Our target is a bacterial four-helix bundle protein. The site takes in its N-terminal stretch, the region from Phe57 to Phe65, and a helical face running from Met110 to Ser121.

The target sequence is: MATFQRLEDIEVWQKARELTREVYTISGHGSFAKDFALRDQIRRASVSIMSNIAEGFERSGTAEFVQFLAVAKGSAGEVVSQIYVAGDQGYIDPDQRGQLLAMADEISRMIGGLMTYLRKSGIRGAKYKLTRNPKPETRNSQ

We start from this nanobody, numbered sequentially along its chain: QVQLQESGGGLVQAGGSLRLSCAASGSDIINIFRGWYRQAPGKQREFVAISWGNREKVAGSVKGRFTISRDNAKNTVYLQMNSLEPEDTAVYYCNVFRLSYEYWGQGTQVTVSA

Folding the sequences together gives this model.
């Protein structure tokens, strides 16, 4: 397996999977389960995060990958909005809402970081400027 | 907690080859996103190569000359540099992207003489 890497090894996809699992759990019980419109919307949005990360990962170019990640990030924002609606309706308590918001925020930030990282491969040409020494890194002693 | 150490740099004549290595340590992780960048004196750091899954991209200026690869058993990323030109002279940095952070090595100097 030295040359293969799988979708499930991607940290942000695993986090999106965790959020999706929680979304299905909370939306499957009580009055939340009976609000078909919100339940379906939040489930679809959470699955969309996972699906778009997966599709972007499988594309052959970094620009395409970023495009799918942008959609995934939008879906994470959609989930945030829907978590607030669920809270306002009393479907989830403040602790559940806080947990879900923290998960969705972490996912959104992770997607954004990956997008930023991948975009560096799109910089072209001789846009050079004088700069200071490279940033400090954690490194082995010599 | 990821620590990266580059090696394999040095002085080489134009047309020559070098293979850079980047050993990752500090955690038992799968490095899904890995790359090579370079910085010439007085210039901004620029992209050289990136790899994820079974995919890769190299900068247009090095396409056909540079190849990124890895050895998961050694947790090591490689950059094979062929047909080197004086314009390739730079400090070469490997990086990995993990848990929303970029981790960078200290760099290894590559000098290509005319």
């Amino acid at each position: 397996m030295a040359t293969f890497q799988r979708l499930e090894d991607i940290e942000v996809w695993q986090k999106a999977r965790e959020l999706t699992r929680e979304v299905y759990t909370i939306s499957g019980h009580g009055s939340f389960a009976k609000d078909f419109a919100l339940r379906d919307q939040i489930r679809r949005a959470s699955v969309s995060i996972m699906s778009n990360i997966a599709e972007g990962f499988e594309r052959s170019g970094t620009a395409e990958f970023v495009q799918f990640l942008a959609v995934a990030k939008g879906s994470a924002g959609e989930v945030v909005s829907q978590i607030y609606v669920a809270g306002d309706q009393g479907y989830i308590d403040p602790d559940q809402r806080g947990q879900l918001l923290a998960m969705a925020d972490e996912i959104s930030r992770m997607i954004g970081g990956l997008m930023t990282y991948l975009r560096k491969s799109g910089i072209r040409g001789a846009k050079y400027k004088l700069t200071r020494n490279p940033k400090p890194e954690t490194r082995n002693s010599q | 907690q990821v620590q990266l150490q580059e090696s394999g740099g040095g002085l080489v004549q134009a047309g020559g080859s070098l293979r850079l290595s980047c050993a990752a340590s500090g955690s038992d992780i799968i490095n899904i996103f890995r790359g090579w960048y370079r910085q010439a004196p007085g210039k901004q750091r620029e992209f050289v190569a990136i790899s994820w899954g079974n995919r890769e991209k190299v900068a247009g200026s090095v396409k056909g000359r540079f190849t990124i690869s890895r050895d998961n058993a050694k947790n090591t990323v490689y950059l094979q540099m062929n047909s080197l030109e004086p314009e390739d002279t730079a400090v070469y940095y490997c990086n990995v992207f993990r848990l929303s952070y970029e981790y960078w090595g200290q760099g290894t100097q590559v000098t290509v003489s005319a």

Every structure here is predicted, and every change in binding is computed rather than measured. Each mutant is made from the best design so far, the incumbent, and compared with it.

## Mutant 1: N95V

With N95V in CDR3, computed binding goes down sharply. The binder's Asn95 rests against the target's Tyr117 and hydrogen-bonds to it. Valine's side chain cannot make that bond, though the mutant has no reliable pose to show what goes wrong.

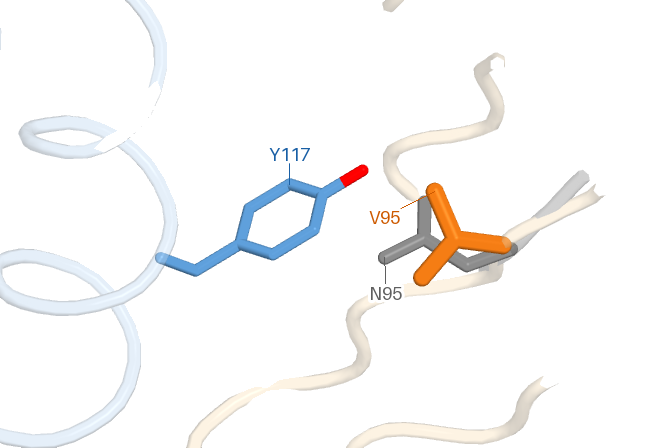
N95V laid onto the earlier pose near Tyr117, with the old side chain gray, the new one orange and target residues blue. Each close-up shows one of several predicted models, with close polar atoms joined by dashes; a bond that most other predictions lack is treated as absent in the text.

## Mutant 2: L99G

L99G, also in CDR3, is predicted to bind more tightly. Leucine lay against the target's Glu11, a poor partner for a greasy side chain. Glycine hydrogen-bonds to Glu11 through its backbone, perhaps because the loop can now come closer. The binder's Phe33 also gains contact with the target's Ile10. This becomes the incumbent.

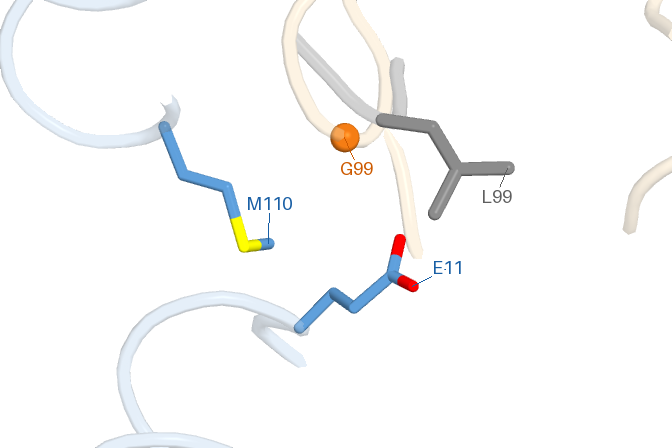
L99G with target Glu11 and Met110.

## Mutant 3: I30N

I30N in CDR1 leaves predicted affinity about the same. Asparagine keeps the contacts with the target's Gln5, and hydrogen-bonds to its Asp9 where isoleucine simply touched it. The trade seems even, and Ile30 stays.

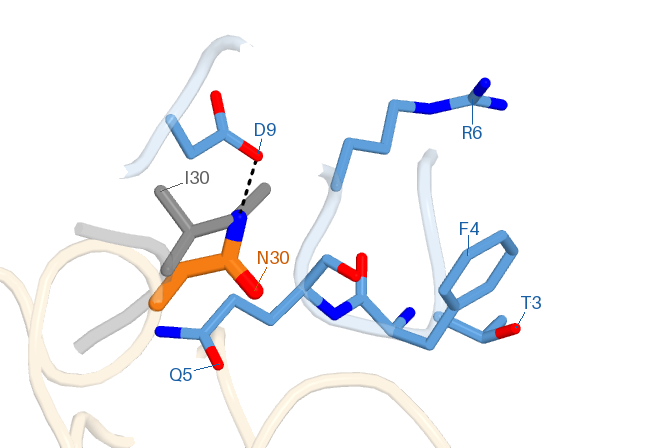
I30N with target residues including Gln5 and Asp9.

## Mutant 4: F97D

Predicted affinity is far lower for F97D in CDR3. The phenylalanine covers the target's Gly113, Leu114 and Tyr117, where glycine leaves room for a ring to lie against the helix. Aspartate would bring a charge to this largely nonpolar patch, and no dependable pose emerges.

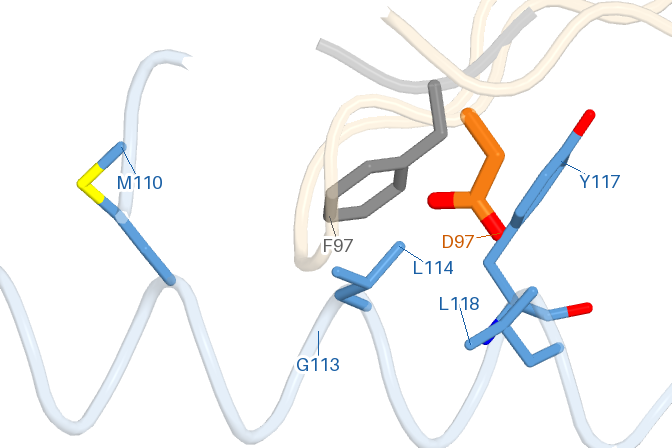
F97D laid onto the earlier pose, with target residues including Gly113, Leu114 and Tyr117.

## Mutant 5: N95L

N95L is predicted to bind much worse, and its placement is uncertain. Leucine is close to asparagine in size and shape but has no amide to bond with the target's Tyr117. Filling the space is apparently not enough.

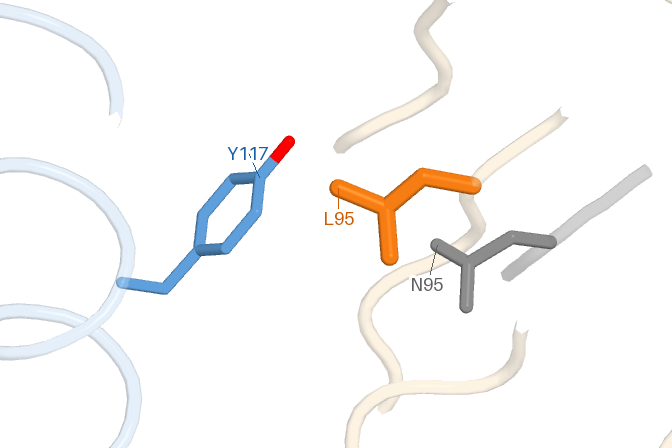
N95L with target Tyr117.

## Mutant 6: Y101K

Computed binding hardly moves with Y101K in CDR3. Neither side chain touches the target consistently, which probably explains the tolerance. We keep the tyrosine.

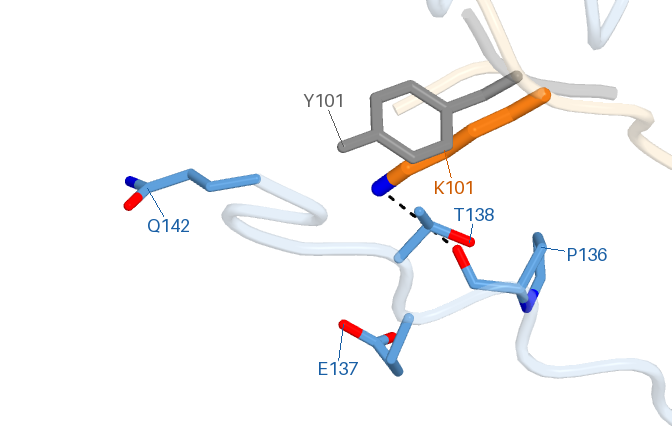
Y101K with target Pro136, Glu137, Thr138 and Gln142.

## Mutant 7: E102R

For E102R in CDR3, predicted affinity decreases steeply. The glutamate sits against the target's Tyr117 and forms a salt bridge with its Lys120. Arginine would set one positive charge against another, so repulsion is a likely cause, although the pose is too uncertain to confirm it.

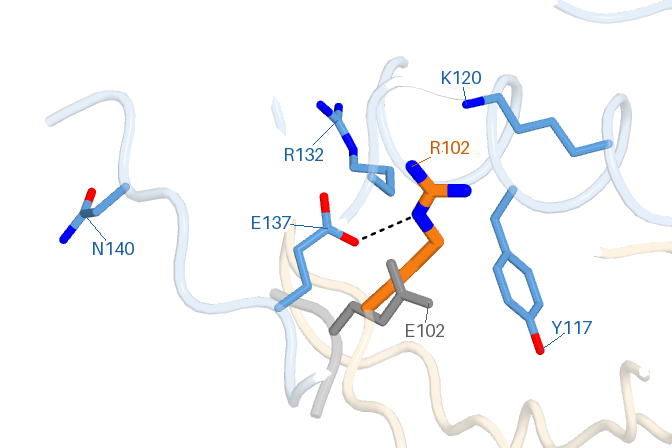
E102R with target residues including Tyr117, Lys120 and Arg132.

## Mutant 8: R55K

Predicted affinity increases with R55K in CDR2. Like arginine, lysine forms a salt bridge with the target's Glu58 and a hydrogen bond to its backbone. It gives up a bond to the backbone of the target's Arg59 and nestles against that residue instead, while the binder's Lys57 reaches the target's Thr62. The slimmer side chain may fit this loop better. Lys55 joins Gly99 in the incumbent.

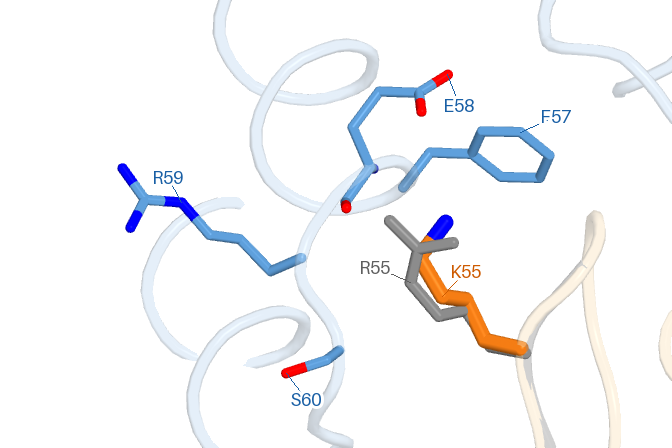
R55K with target Phe57, Glu58, Arg59 and Ser60.

## Mutant 9: F97G

F97G is predicted to bind far more weakly, with no trustworthy pose. It strips the ring from the target's Gly113, Leu114 and Tyr117 without adding a charge. Losing the ring therefore seems costly in itself, though glycine may also loosen the loop.

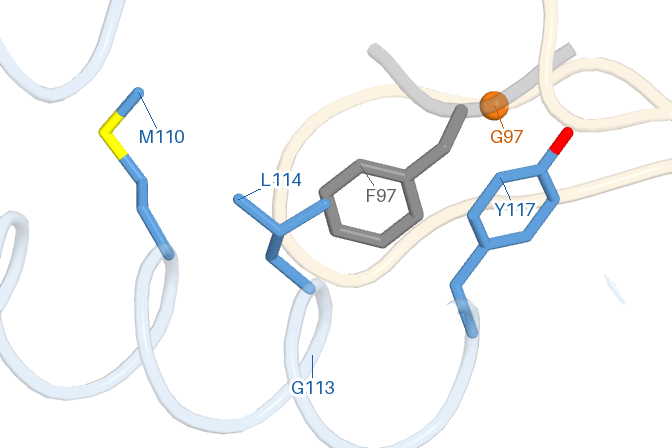
F97G laid onto the earlier pose, with target Met110, Gly113, Leu114 and Tyr117.

## Mutant 10: W52H

W52H in CDR2 sends computed binding a long way down. Tryptophan hydrogen-bonds to the backbone of the target's Phe57 and spreads across Phe57, Ser60, Gly61, Thr62 and Phe65. Histidine reaches only the phenylalanines, and the binder's Lys55 loses its salt bridge as well. A smaller, more polar ring probably cannot fill this space.

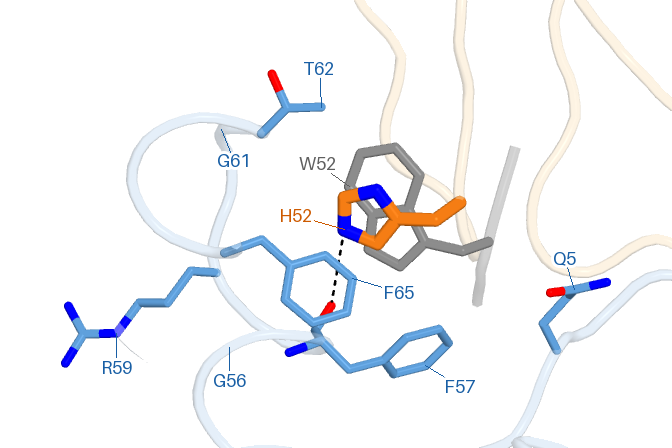
W52H with target residues including Phe57, Gly61, Thr62 and Phe65.

## Mutant 11: N31L

N31L in CDR1 is predicted to bind better. In the incumbent, asparagine hydrogen-bonds to the backbone of the target's Asp9. Leucine instead bonds to the target's Gln5 through its own backbone, while the binder's residues 30, 32 and 53 lose their backbone bonds there. Next door, Ile32 settles against the target's Asp9, Ile10 and Phe57. The leucine side chain makes no contact itself, so the benefit probably comes from repositioning the loop. We carry it forward.

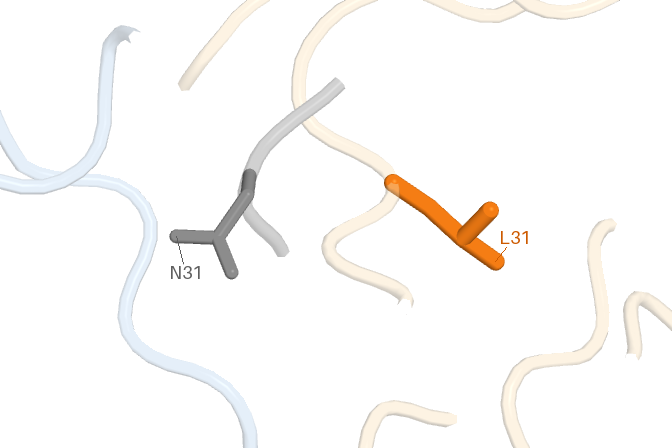
N31L with the old binder laid onto the new pose and no target residue close enough to be drawn.

## Mutant 12: W52Y

With W52Y, predicted affinity is essentially unchanged. Tyrosine loses the bond to the target's Phe57 backbone, but the binder's Lys55 picks one up. The new ring still covers the target's Phe57, Thr62 and Phe65, and reaches Leu118. Set beside histidine, this suggests that a large aromatic surface matters more than tryptophan's own hydrogen bond. The incumbent keeps Trp52.

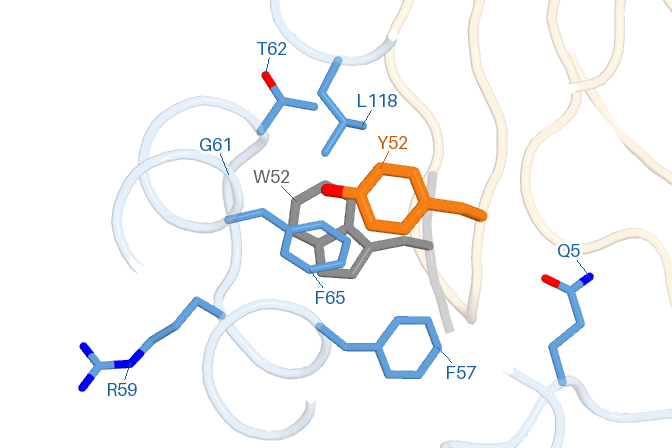
W52Y with target residues including Phe57, Thr62, Phe65 and Leu118.

## Mutant 13: I32K

Predicted affinity is lower with I32K in CDR1. Lysine still touches the target's Asp9 and hydrogen-bonds to its backbone, but forms no salt bridge and lets go of the target's Ile10 and Phe57. The nonpolar contact appears to be worth more than the new bond.

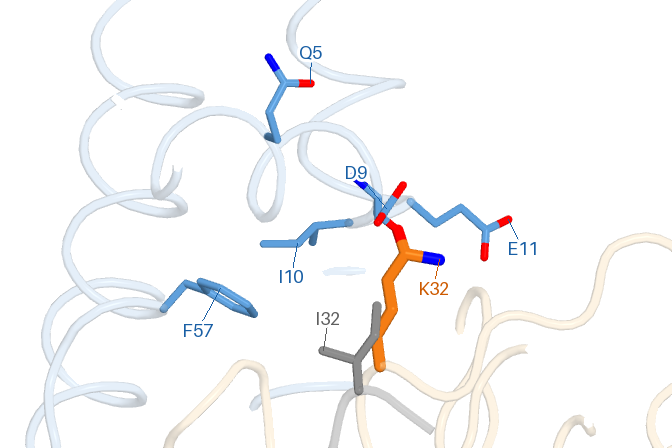
I32K with target residues including Asp9, Ile10 and Phe57.

## Mutant 14: N95Q

N95Q is predicted to bind much more weakly. Yet glutamine keeps both the contact and the hydrogen bond with the target's Tyr117. The losses are elsewhere: the binder's Phe33 leaves the target's Ile10, and its Tyr37 leaves Lys120. Perhaps the extra length pushes the surfaces apart. Taken with valine and leucine, this points to a position that needs both asparagine's polarity and its short reach.

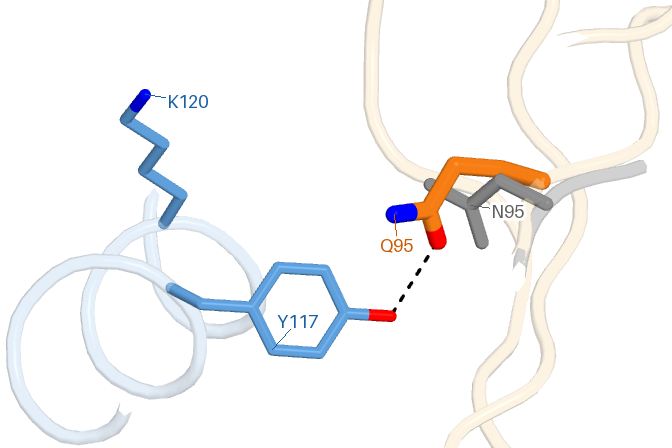
N95Q with target Tyr117 and Lys120.

## Mutant 15: E102L

Computed binding goes down with E102L. Leucine stays against the target's Tyr117 but cannot form the salt bridge, and the binder's Tyr37 also slips away from the target's Lys120. Removing the charge costs less than reversing it did, as we would expect if attraction to that lysine matters.

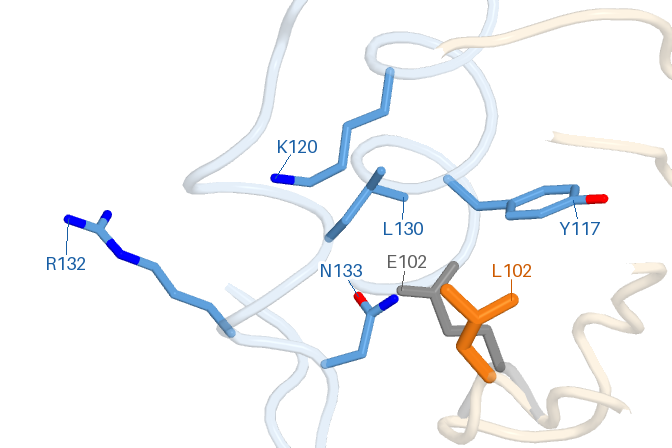
E102L with target residues including Tyr117 and Lys120.

## Mutant 16: Y101R

Y101R makes no real difference to predicted affinity. In this incumbent the tyrosine touches Thr138 in the target's tail, and arginine adds contact with the neighbouring Arg139. The position looks peripheral, and Tyr101 remains.

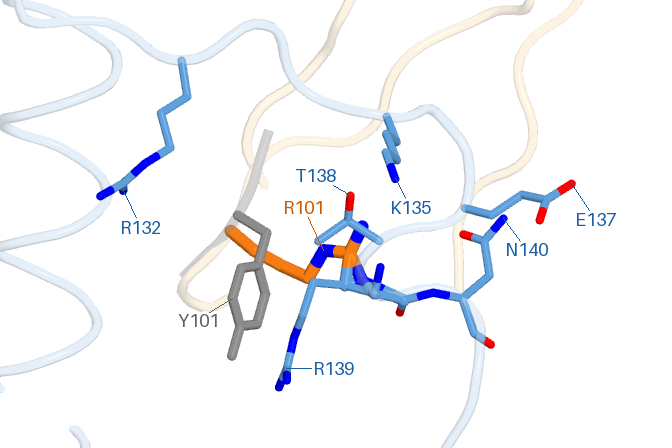
Y101R with target residues including Thr138 and Arg139.

## Mutant 17: I50M

For I50M in CDR2, computed binding holds level. Methionine preserves isoleucine's contacts with the target's Tyr117 and Leu118, and extends to Ser121. Either nonpolar side chain seems to serve, so the incumbent stands.

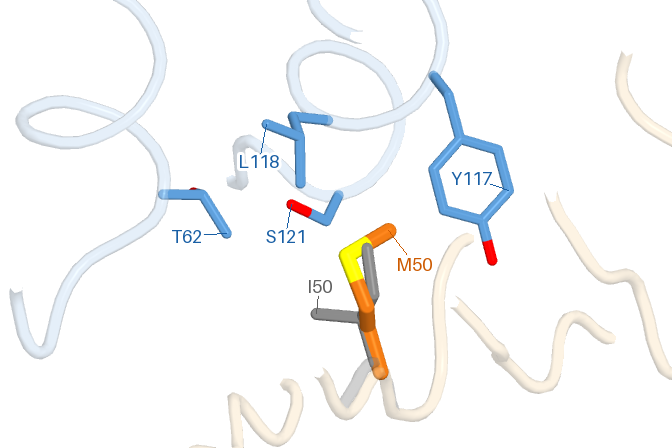
I50M with the old binder laid onto the new pose, showing target Thr62, Tyr117, Leu118 and Ser121.

## Mutant 18: F97K

F97K is predicted to bind far worse, and the complex has no convincing pose. Lysine has a long hydrocarbon stem, but it ends in a charge and offers no flat face to the target's Gly113, Leu114 and Tyr117. As with aspartate and glycine, the missing ring is the simplest explanation.

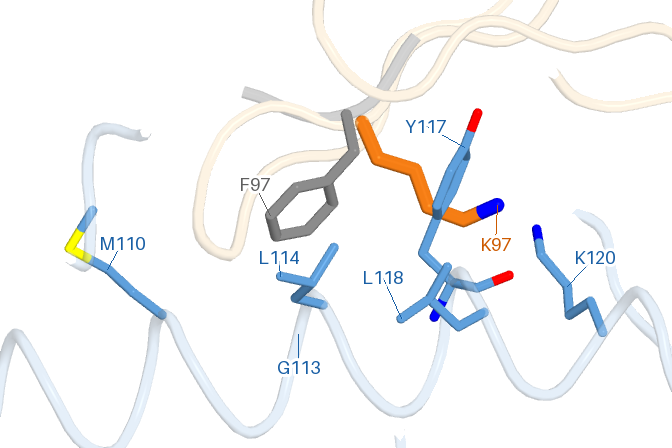
F97K laid onto the earlier pose, with target residues including Gly113, Leu114 and Tyr117.

## The resulting design

The best design overall carries L99G, R55K and N31L. It is predicted to bind far more tightly than the starting nanobody, and its modelled interface is a confident one.

Its sequence is: QVQLQESGGGLVQAGGSLRLSCAASGSDIILIFRGWYRQAPGKQREFVAISWGNKEKVAGSVKGRFTISRDNAKNTVYLQMNSLEPEDTAVYYCNVFRGSYEYWGQGTQVTVSA

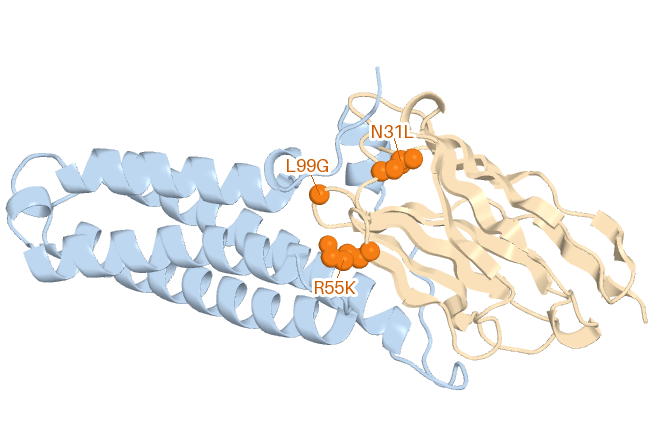
The final complex, with the target pale blue, the binder pale orange and the side chains that differ from the start as orange spheres.

## What this target wants

The predictions favor an interface built around the target's Tyr117. On the binder, that means phenylalanine at 97 to cover the helix, asparagine at 95 for a short hydrogen bond, and glutamate at 102 to pair with the target's Lys120. Around the target's Phe57, they favor a large aromatic at binder position 52, either tryptophan or tyrosine, and nonpolar isoleucine at 32.

The computed gains come from around that core: glycine at 99, offering its backbone to the target's Glu11; lysine at 55, facing its Glu58; and leucine at 31, which seems to help its neighbour settle. Binder positions 30, 50 and 101 tolerate the alternatives tried.

The predictions argue against losing the ring at 97, shrinking the one at 52 to histidine, making 95 longer or nonpolar, putting lysine at 32, and removing or reversing the charge at 102.